# A nanobody on the strands of Jumonji domain containing 8

A phenylalanine side by side with an isoleucine marks this site on Jumonji domain containing 8, from Neognathae birds. The surface is largely hydrophobic β-strand, bordered by loops, and the binder is a 117-residue nanobody. All structures and outcomes here are model predictions, not experimental results.

Target: MEQLNGAVAFGIAGSGSGVPFHWHGPGYSEVIFGRKRWFLYPPDKTPHFHPNETTLAWLHHTYPALPLAERPLECTLRPGEVLYFPDRWWHATLNLDTSVFISTFLG

Starting nanobody: QVQLVESGGGLVQAGDSLRLSCAASGRTSSIKFMGWFRQAPGKERERVASILISEDKIDYADSVKGRFTISRDNAKRTLYLQMNTLKPEDTAVYYCAALDSSQRLYWGQGTQVTVSS

A model of the two together, with the target as the first chain:
């Protein structure tokens, strides 16, 4: 999902939804309501995922079979928490609740 | 299009209470989320309290839990923030925000709250 440089995006998305693995320029994201789970890989460590697989399906079918060394960095953002995603880092998201969020894209 | 107008700010002493109001007008039936945010000089805007209208759920920042109460008057389309036991660190411009079903974000002009020690 491509975003404009310097753009601010606001969203609301339902439980179980999310964005599959992709990468873009750096930014940060804040959860205002709900909880959002993030999965990240550095640019040189391509995630194992299927192109049309939702994050929820990936979590159920691919993630459990990953070797320990190939598991992503993870965190769950709660309201008021901010995640910085560096340039070209892979990331996928999963909303654990209906979530309201603000993302700012720096480059 | 939605317009938001805050009122009820002022200068008070530590320990006092204030009630902020946010009157919403225009196409308010599509609003799915409303909240109060605040911004002190030289600091980033932070959330204070919010309502996810579609699921009737309320959330508070840790710094205001137990002291502030958010509520909404459905008939008047007004969002309230009851602020009790005010502290100097609550000093800020308080903004009302709303997010509609098309994911458009609306802000009010803000109302100043100043809490003297």
């Amino acid at each position: 999902m491509e975003q404009l440089n310097g753009a601010v995006a606001f969203g609301i998305a339902g439980s179980g939804s999310g964005v599959p693995f992709h990468w873009h320029g750096p930014g940060y994201s804040e959860v205002i309501f709900g909880r959002k789970r993030w999965f990240l890989y550095p640019p040189d460590k391509t995630p194992h995922f299927h192109p049309n697989e939702t994050t929820l399906a990936w979590l159920h079918h691919t993630y459990p079979a990953l070797p320990l060394a190939e598991r992503p960095l993870e965190c769950t953002l709660r309201p008021g928490e901010v995640l910085y995603f560096p340039d070209r880092w892979w990331h996928a998201t999963l909303n654990l609740d209906t979530s309201v969020f603000i993302s700012t894209f720096l480059g | 299009q939605v317009q938001l107008v805050e009122s009820g700010g002022g200068l008070v002493q530590a320990g006092d209470s204030l009630r902020l109001s946010c009157a919403a007008s225009g196409r308010t039936s599509s609003i799915k989320f409303m909240g109060w945010f605040r911004q002190a000089p030289g600091k980033e805007r932070e959330r204070v309290a919010s309502i996810l209208i579609s699921e009737d759920k309320i959330d508070y920042a840790d710094s205001v839990k137990g002291r502030f109460t958010i509520s909404r008057d459905n008939a008047k389309r007004t969002l309230y923030l009851q602020m009790n036991t005010l502290k100097p660190e609550d000093t800020a411009v308080y903004y009302c925000a709303a997010l509609d079903s098309s994911q458009r974000l609306y802000w009010g002009q803000g109302t100043q709250v100043t809490v003297s020690s």

Numbering is sequential along each chain, not by an antibody scheme. The nanobody's CDR1 and CDR2 cover target I32 and F33, with V100 and T98 alongside. Framework R47 reaches target P79, and CDR3 lies against target F10, G11 and I12. Each variant is made from, and compared with, the best design so far, which I call the parent sequence.

## Around target I32 and F33

We begin with I58→E, D59→P and L99→F. Binder I58 grazes target F33, D59 rests on target F33 and P79, and L99 meets target I12. With these swaps, the binder is predicted to bind less tightly. No reliable pose emerges. Proline may disturb the CDR2 strand, but the three effects cannot be separated.

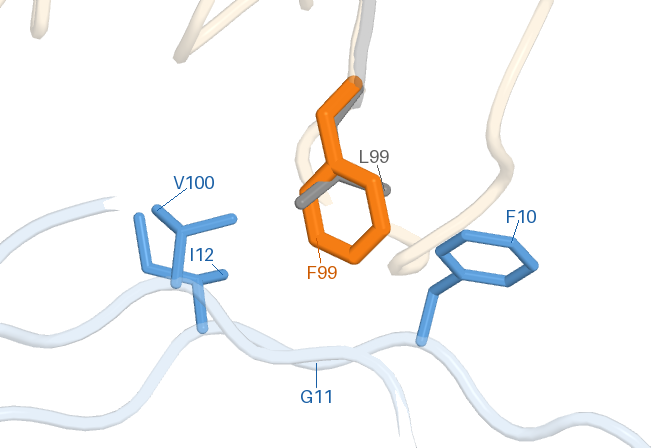
L99→F overlaid on the parent's pose near target F10, G11, I12 and V100, with the old side chain gray, the new one orange and target residues blue. The close-ups each come from a single predicted structure, whose polar contacts are dashed; the text counts only contacts that most of the models share.

S50→N alters a CDR2 serine that only brushes target I32 and F33. The predicted outcome is a loss. The model cannot place this variant with confidence, so I suspect the serine has little spare room.

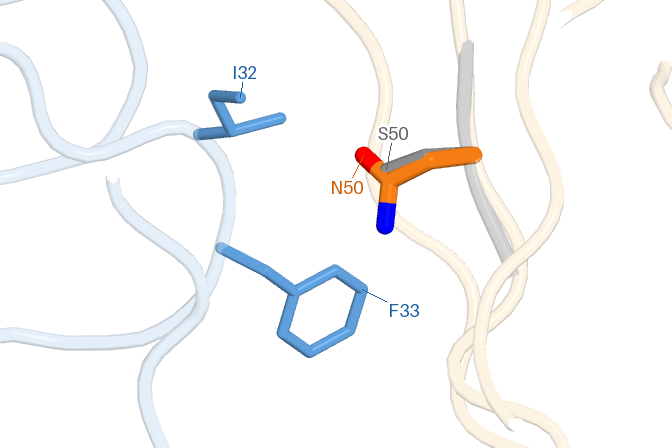
S50→N overlaid on the parent's pose, beside target I32 and F33.

F33→V shrinks the binder's own F33, a CDR1 ring lying on target I32, F33 and V100. This swap makes the binder no better or worse, as modelled, and is not kept. Valine retains only target V100, and the pose shifts. Binder F37 gains target F10 and I102 and binder E44 reaches target T104, perhaps offsetting the contacts lost at target P79 and T98.

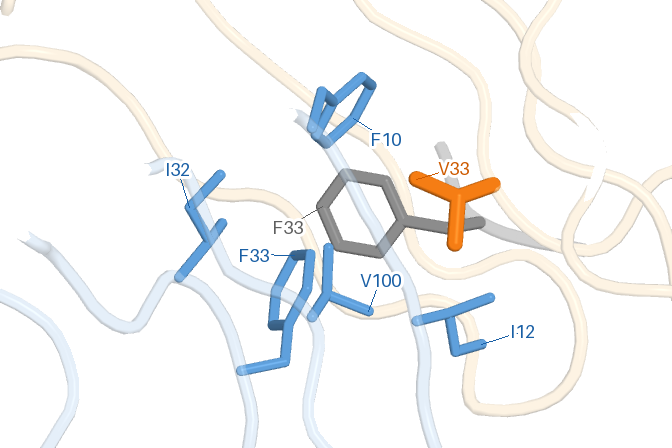
F33→V in the binder, with target F10, I12, I32, F33 and V100.

D59→N removes the charge from the CDR2 residue against target F33 and P79. This variant is a stronger predicted binder and becomes the parent sequence. Asparagine stays on target F33 and hydrogen-bonds to the backbone of target I32, plausibly using the amide donor that aspartate lacks. Binder F33, F37 and L99 also gain target F10, while some packing on target P79 and T98 goes.

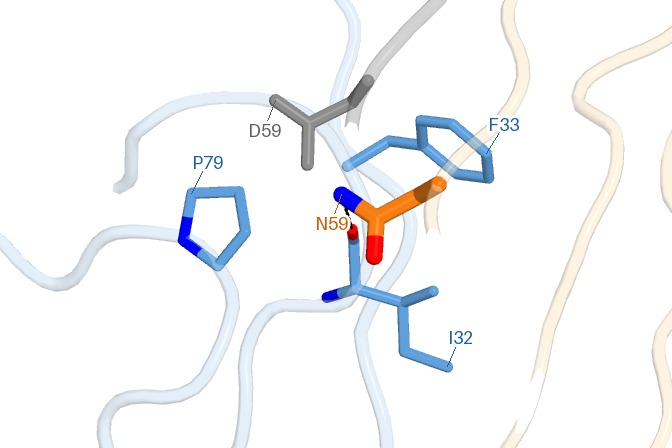
D59→N beside target I32, F33 and P79.

## CDR3 along target F10 to I12

Q103→E changes a binder glutamine that lies on target I12 and hydrogen-bonds to its backbone. The swap appears detrimental to predicted binding. Without a trustworthy pose, I can only suggest that the charge is poorly accommodated in this parent.

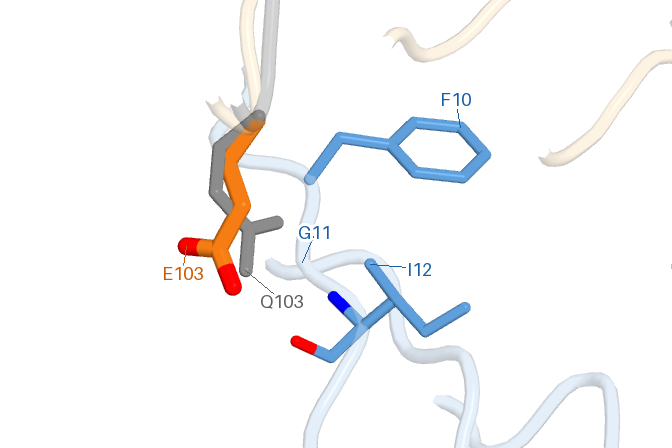
Q103→E near target F10, G11 and I12.

Next, Q103→E comes with S102→D and L105→M. Binder S102 has no steady target contact, and L105 sits on target F10. This variant probably binds less strongly, going by the model. M105 keeps target F10 and D102 stays free, but E103 only skims the strand, without the backbone hydrogen bond, and binder F33 leaves target F10. Those losses may explain the result.

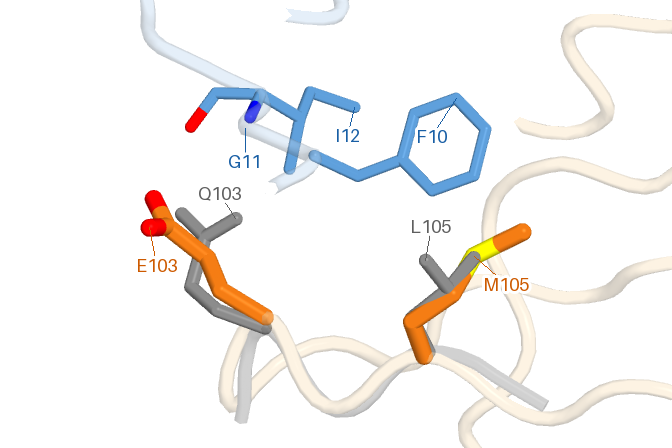
Q103→E and L105→M against target F10, G11 and I12.

## CDR2 and its neighbors, from target F33 to T98

L52→R replaces a binder leucine resting on target F33. With arginine, the binder is expected to bind far less tightly. No dependable pose is found; a long, charged side chain is probably a poor substitute for compact hydrophobic packing here.

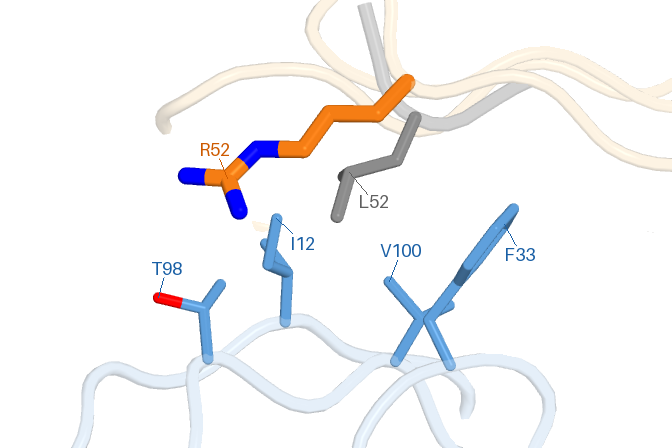
L52→R overlaid on the parent's pose, among target I12, F33, T98 and V100.

N59→Y changes the binder asparagine that touches target F33 and bonds to the target I32 backbone. The computed outcome is a large loss. The placement becomes uncertain. Since both aspartate and asparagine fit, the ring may simply be too big.

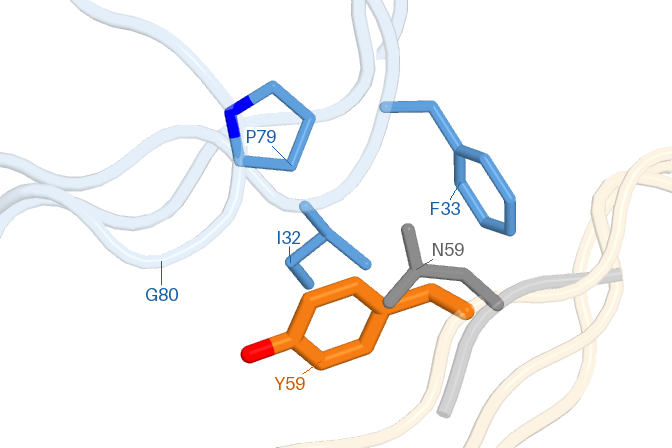
N59→Y near target I32, F33, P79 and G80.

F33→I, I58→V and L105→Y come together. Binder F33 spans target F10, I32, F33 and V100, I58 grazes target F33, and L105 meets target F10. The combination makes predicted binding much worse, with no convincing pose. Valine was tolerated at binder position 33 earlier, so I would not assume that losing the ring is responsible.

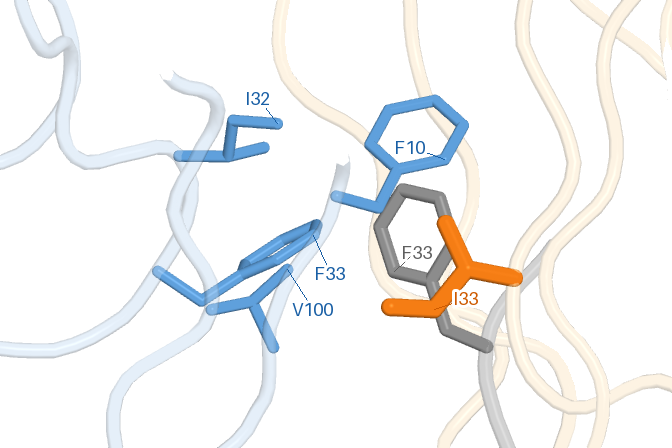
F33→I in the binder, with target F10, I32, F33 and V100.

E55→H replaces the binder glutamate that leans on target T98 and hydrogen-bonds to it. This variant is a much weaker predicted binder. It has no settled pose, and histidine may be unable to reproduce the carboxylate's reach toward the threonine.

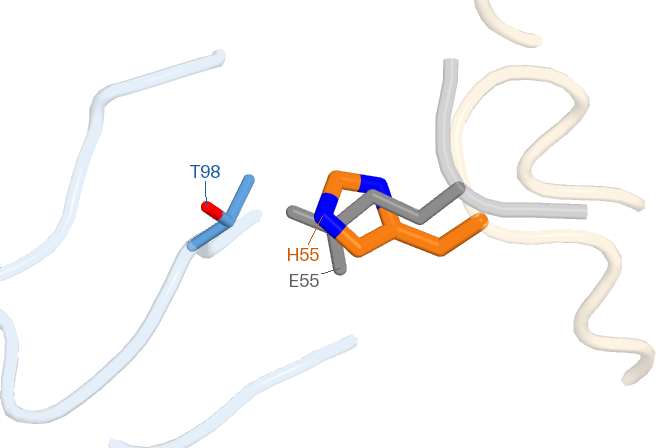
E55→H beside target T98.

S50→K, E55→Q and L105→I alter binder residues touching target F33, T98 and F10, respectively. The set appears highly detrimental to modelled binding. The pose is again unresolved. Lysine could crowd position 50, though it is not tested alone.

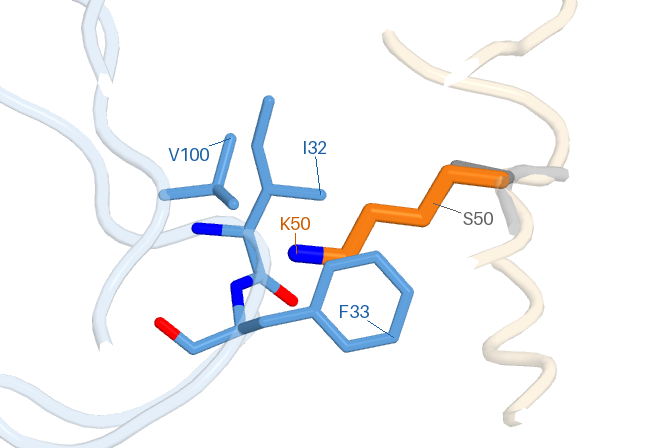
S50→K overlaid on the parent's pose, near target I32, F33 and V100.

## The two phenylalanines, target F10 and F33

Now take S54→D, I58→T and L105→E. Binder S54 makes no lasting contact, I58 is at the fringe of target F33, and L105 lies on target F10. The model says this variant probably binds more strongly, and all three swaps enter the parent sequence. The new residues contact much what the old ones did. Binder A97 gains target F10, while E55 loses its packing on target T98 and Q103 its backbone bond. These contacts do not explain the improvement.

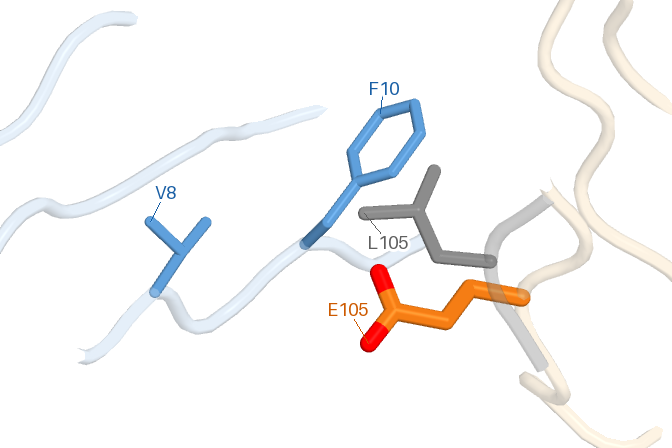
L105→E beside target V8 and F10.

S50→L enlarges the binder serine, which now sits against target F33. With leucine, the binder is predicted to bind far less tightly. No credible pose results. Polar asparagine and nonpolar leucine both lose here, which points to size rather than polarity.

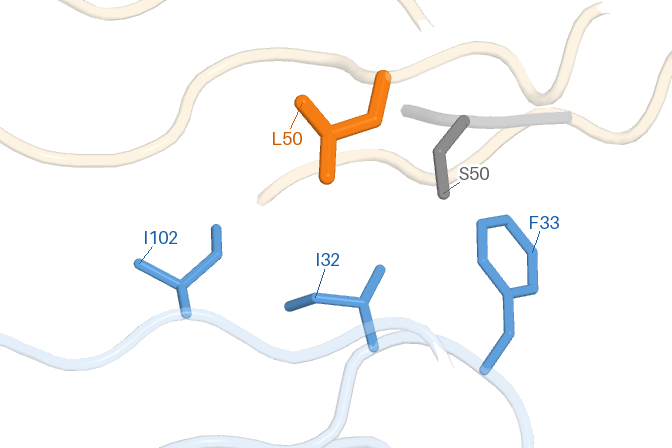
S50→L near target I32, F33 and I102.

S50→E, T58→A and N59→H all involve binder residues bordering target F33, with N59 also bonded to the target I32 backbone. The predicted outcome is a heavy loss. The model offers no firm pose; enlarging positions 50 and 59 together may overfill this region.

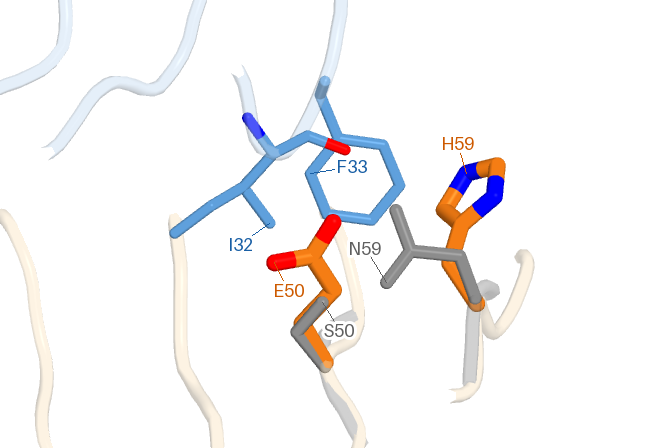
N59→H and S50→E overlaid on the parent's pose, beside target I32 and F33.

E105→M changes the binder glutamate lying on target F10. The swap makes the binder better in the prediction, and it joins the parent sequence. Methionine keeps that contact, and its flexible, nonpolar chain probably suits the ring better than a carboxylate. Binder Q103 regains its bond to the target I12 backbone and meets target G11. Binder R47 returns to target P79 but loses a salt bridge with target E30, and binder F33 and F37 leave target F10.

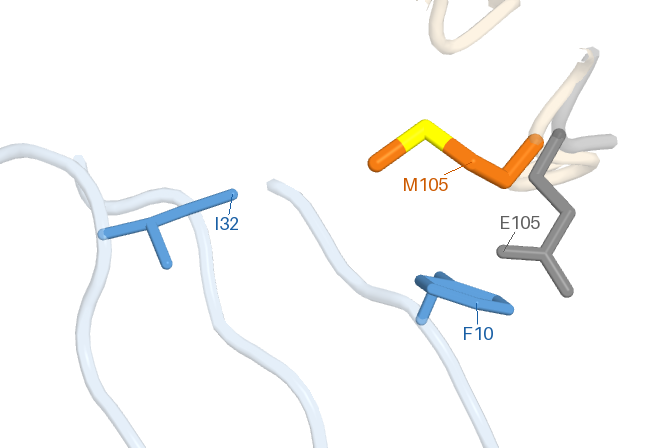
E105→M beside target F10 and I32, with the old binder laid onto the new pose.

## Across the CDR2 and CDR3 surfaces

I51→S, L52→V and L99→V shorten three binder side chains. I51 scarcely meets target F33, L52 lies on target F33 and T98, and L99 on target I12. This variant is a far weaker binder in the model. No pose is well supported, and lost hydrophobic packing is a plausible shared cause.

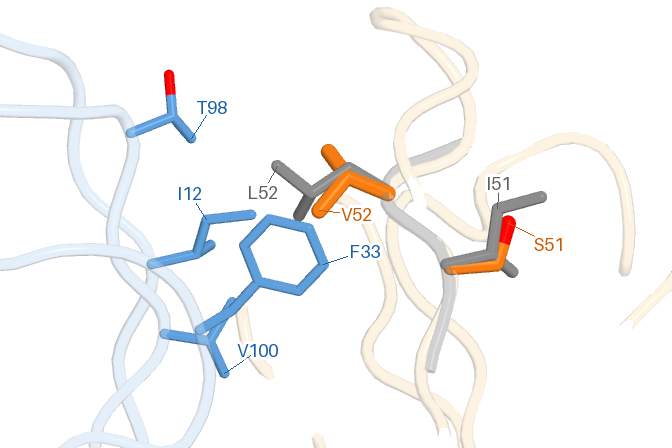
L52→V and I51→S overlaid on the parent's pose, near target I12, F33, T98 and V100.

K32→N, S50→D and N59→Y follow. Binder K32 brushes target I12, S50 lightly touches target I32 and F33, and N59 now just rests on target F33. Together they appear very damaging to predicted binding. The placement is unreliable. Tyrosine at 59 has already lost on its own, so we learn little about K32.

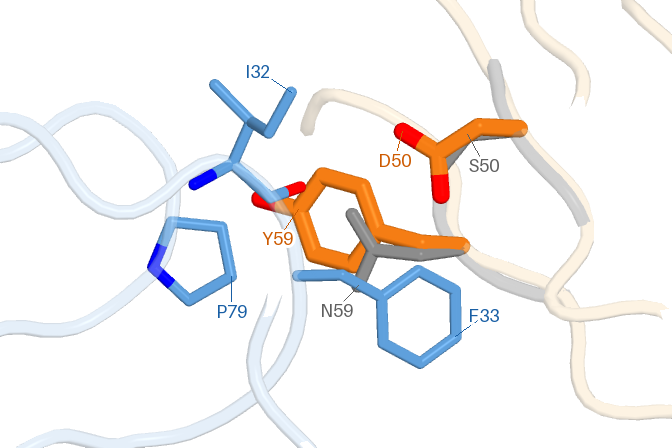
N59→Y and S50→D overlaid on the parent's pose, near target I32, F33 and P79.

L52→Y, E55→L and N59→Y rework the binder's CDR2, where L52 and N59 meet target F33, L52 also touches target T98, and E55 hydrogen-bonds to that threonine. The variant is expected to bind much less strongly, and the model cannot dock it convincingly. The rings may crowd target F33, and leucine cannot make the glutamate's hydrogen bond.

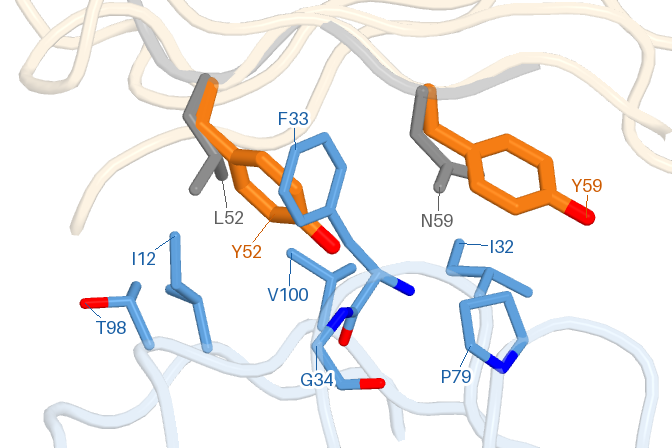
L52→Y and N59→Y overlaid on the parent's pose, with target I32, F33, P79 and T98 among the residues drawn.

N59→D, S102→D and Q103→E add three acids to the binder. N59 lies on target F33, S102 has no stable contact, and Q103 touches target G11 and bonds to the target I12 backbone. With these swaps, the binder is predicted to bind more tightly, and all are kept. The new residues preserve those contacts, while binder F37 leaves target I32, so the contacts offer no clear explanation. Q103→E lost in an earlier parent and aspartate at 59 was once bettered by asparagine, which suggests that their effects depend on the rest of the sequence.

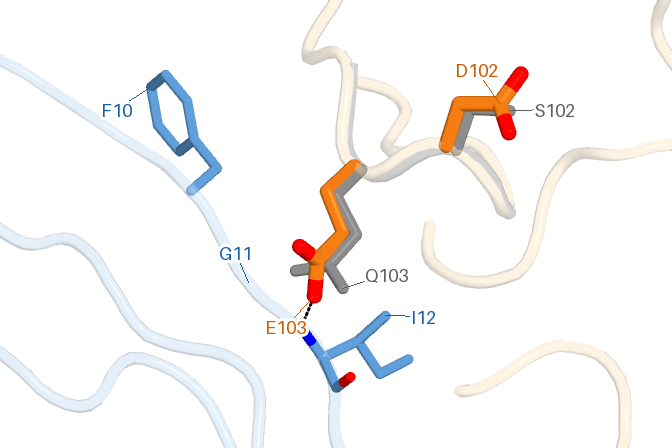
Q103→E and S102→D near target F10, G11 and I12.

## What this target wants

That last variant is the best overall, with a confidently modelled interface and far better predicted binding than the start. It carries S54→D, I58→T, S102→D, Q103→E and L105→M, with position 59 back to aspartate.

Final nanobody: QVQLVESGGGLVQAGDSLRLSCAASGRTSSIKFMGWFRQAPGKERERVASILIDEDKTDYADSVKGRFTISRDNAKRTLYLQMNTLKPEDTAVYYCAALDSDERMYWGQGTQVTVSS

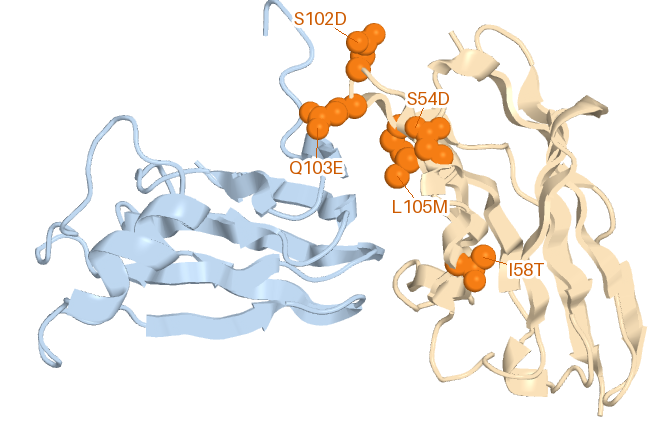
The final complex, with the target pale blue, the binder pale orange and the side chains that differ from the start as orange spheres.

The predictions favor hydrophobic cover for the target's strands. Binder F33 lies on target I32, F33 and V100, although valine did about as well in a shifted pose. Binder L52 and K57 flank target F33, L99 covers target F10 and I12, and position 105 meets target F10, where methionine does better than glutamate.

Polar anchors surround that core: binder E55 bonds to target T98, R47 to the target P79 backbone, and residue 103 to the target I12 backbone. Glutamine serves at 103, as does glutamate in the final context. D54, T58 and D102 make little or no contact, and none has a benefit shown on its own.

Around target F33, the predictions favor serine at binder position 50 and a short aspartate or asparagine at 59. They argue against anything larger at 50, a ring at 59, arginine in place of L52, and giving up the glutamate at 55.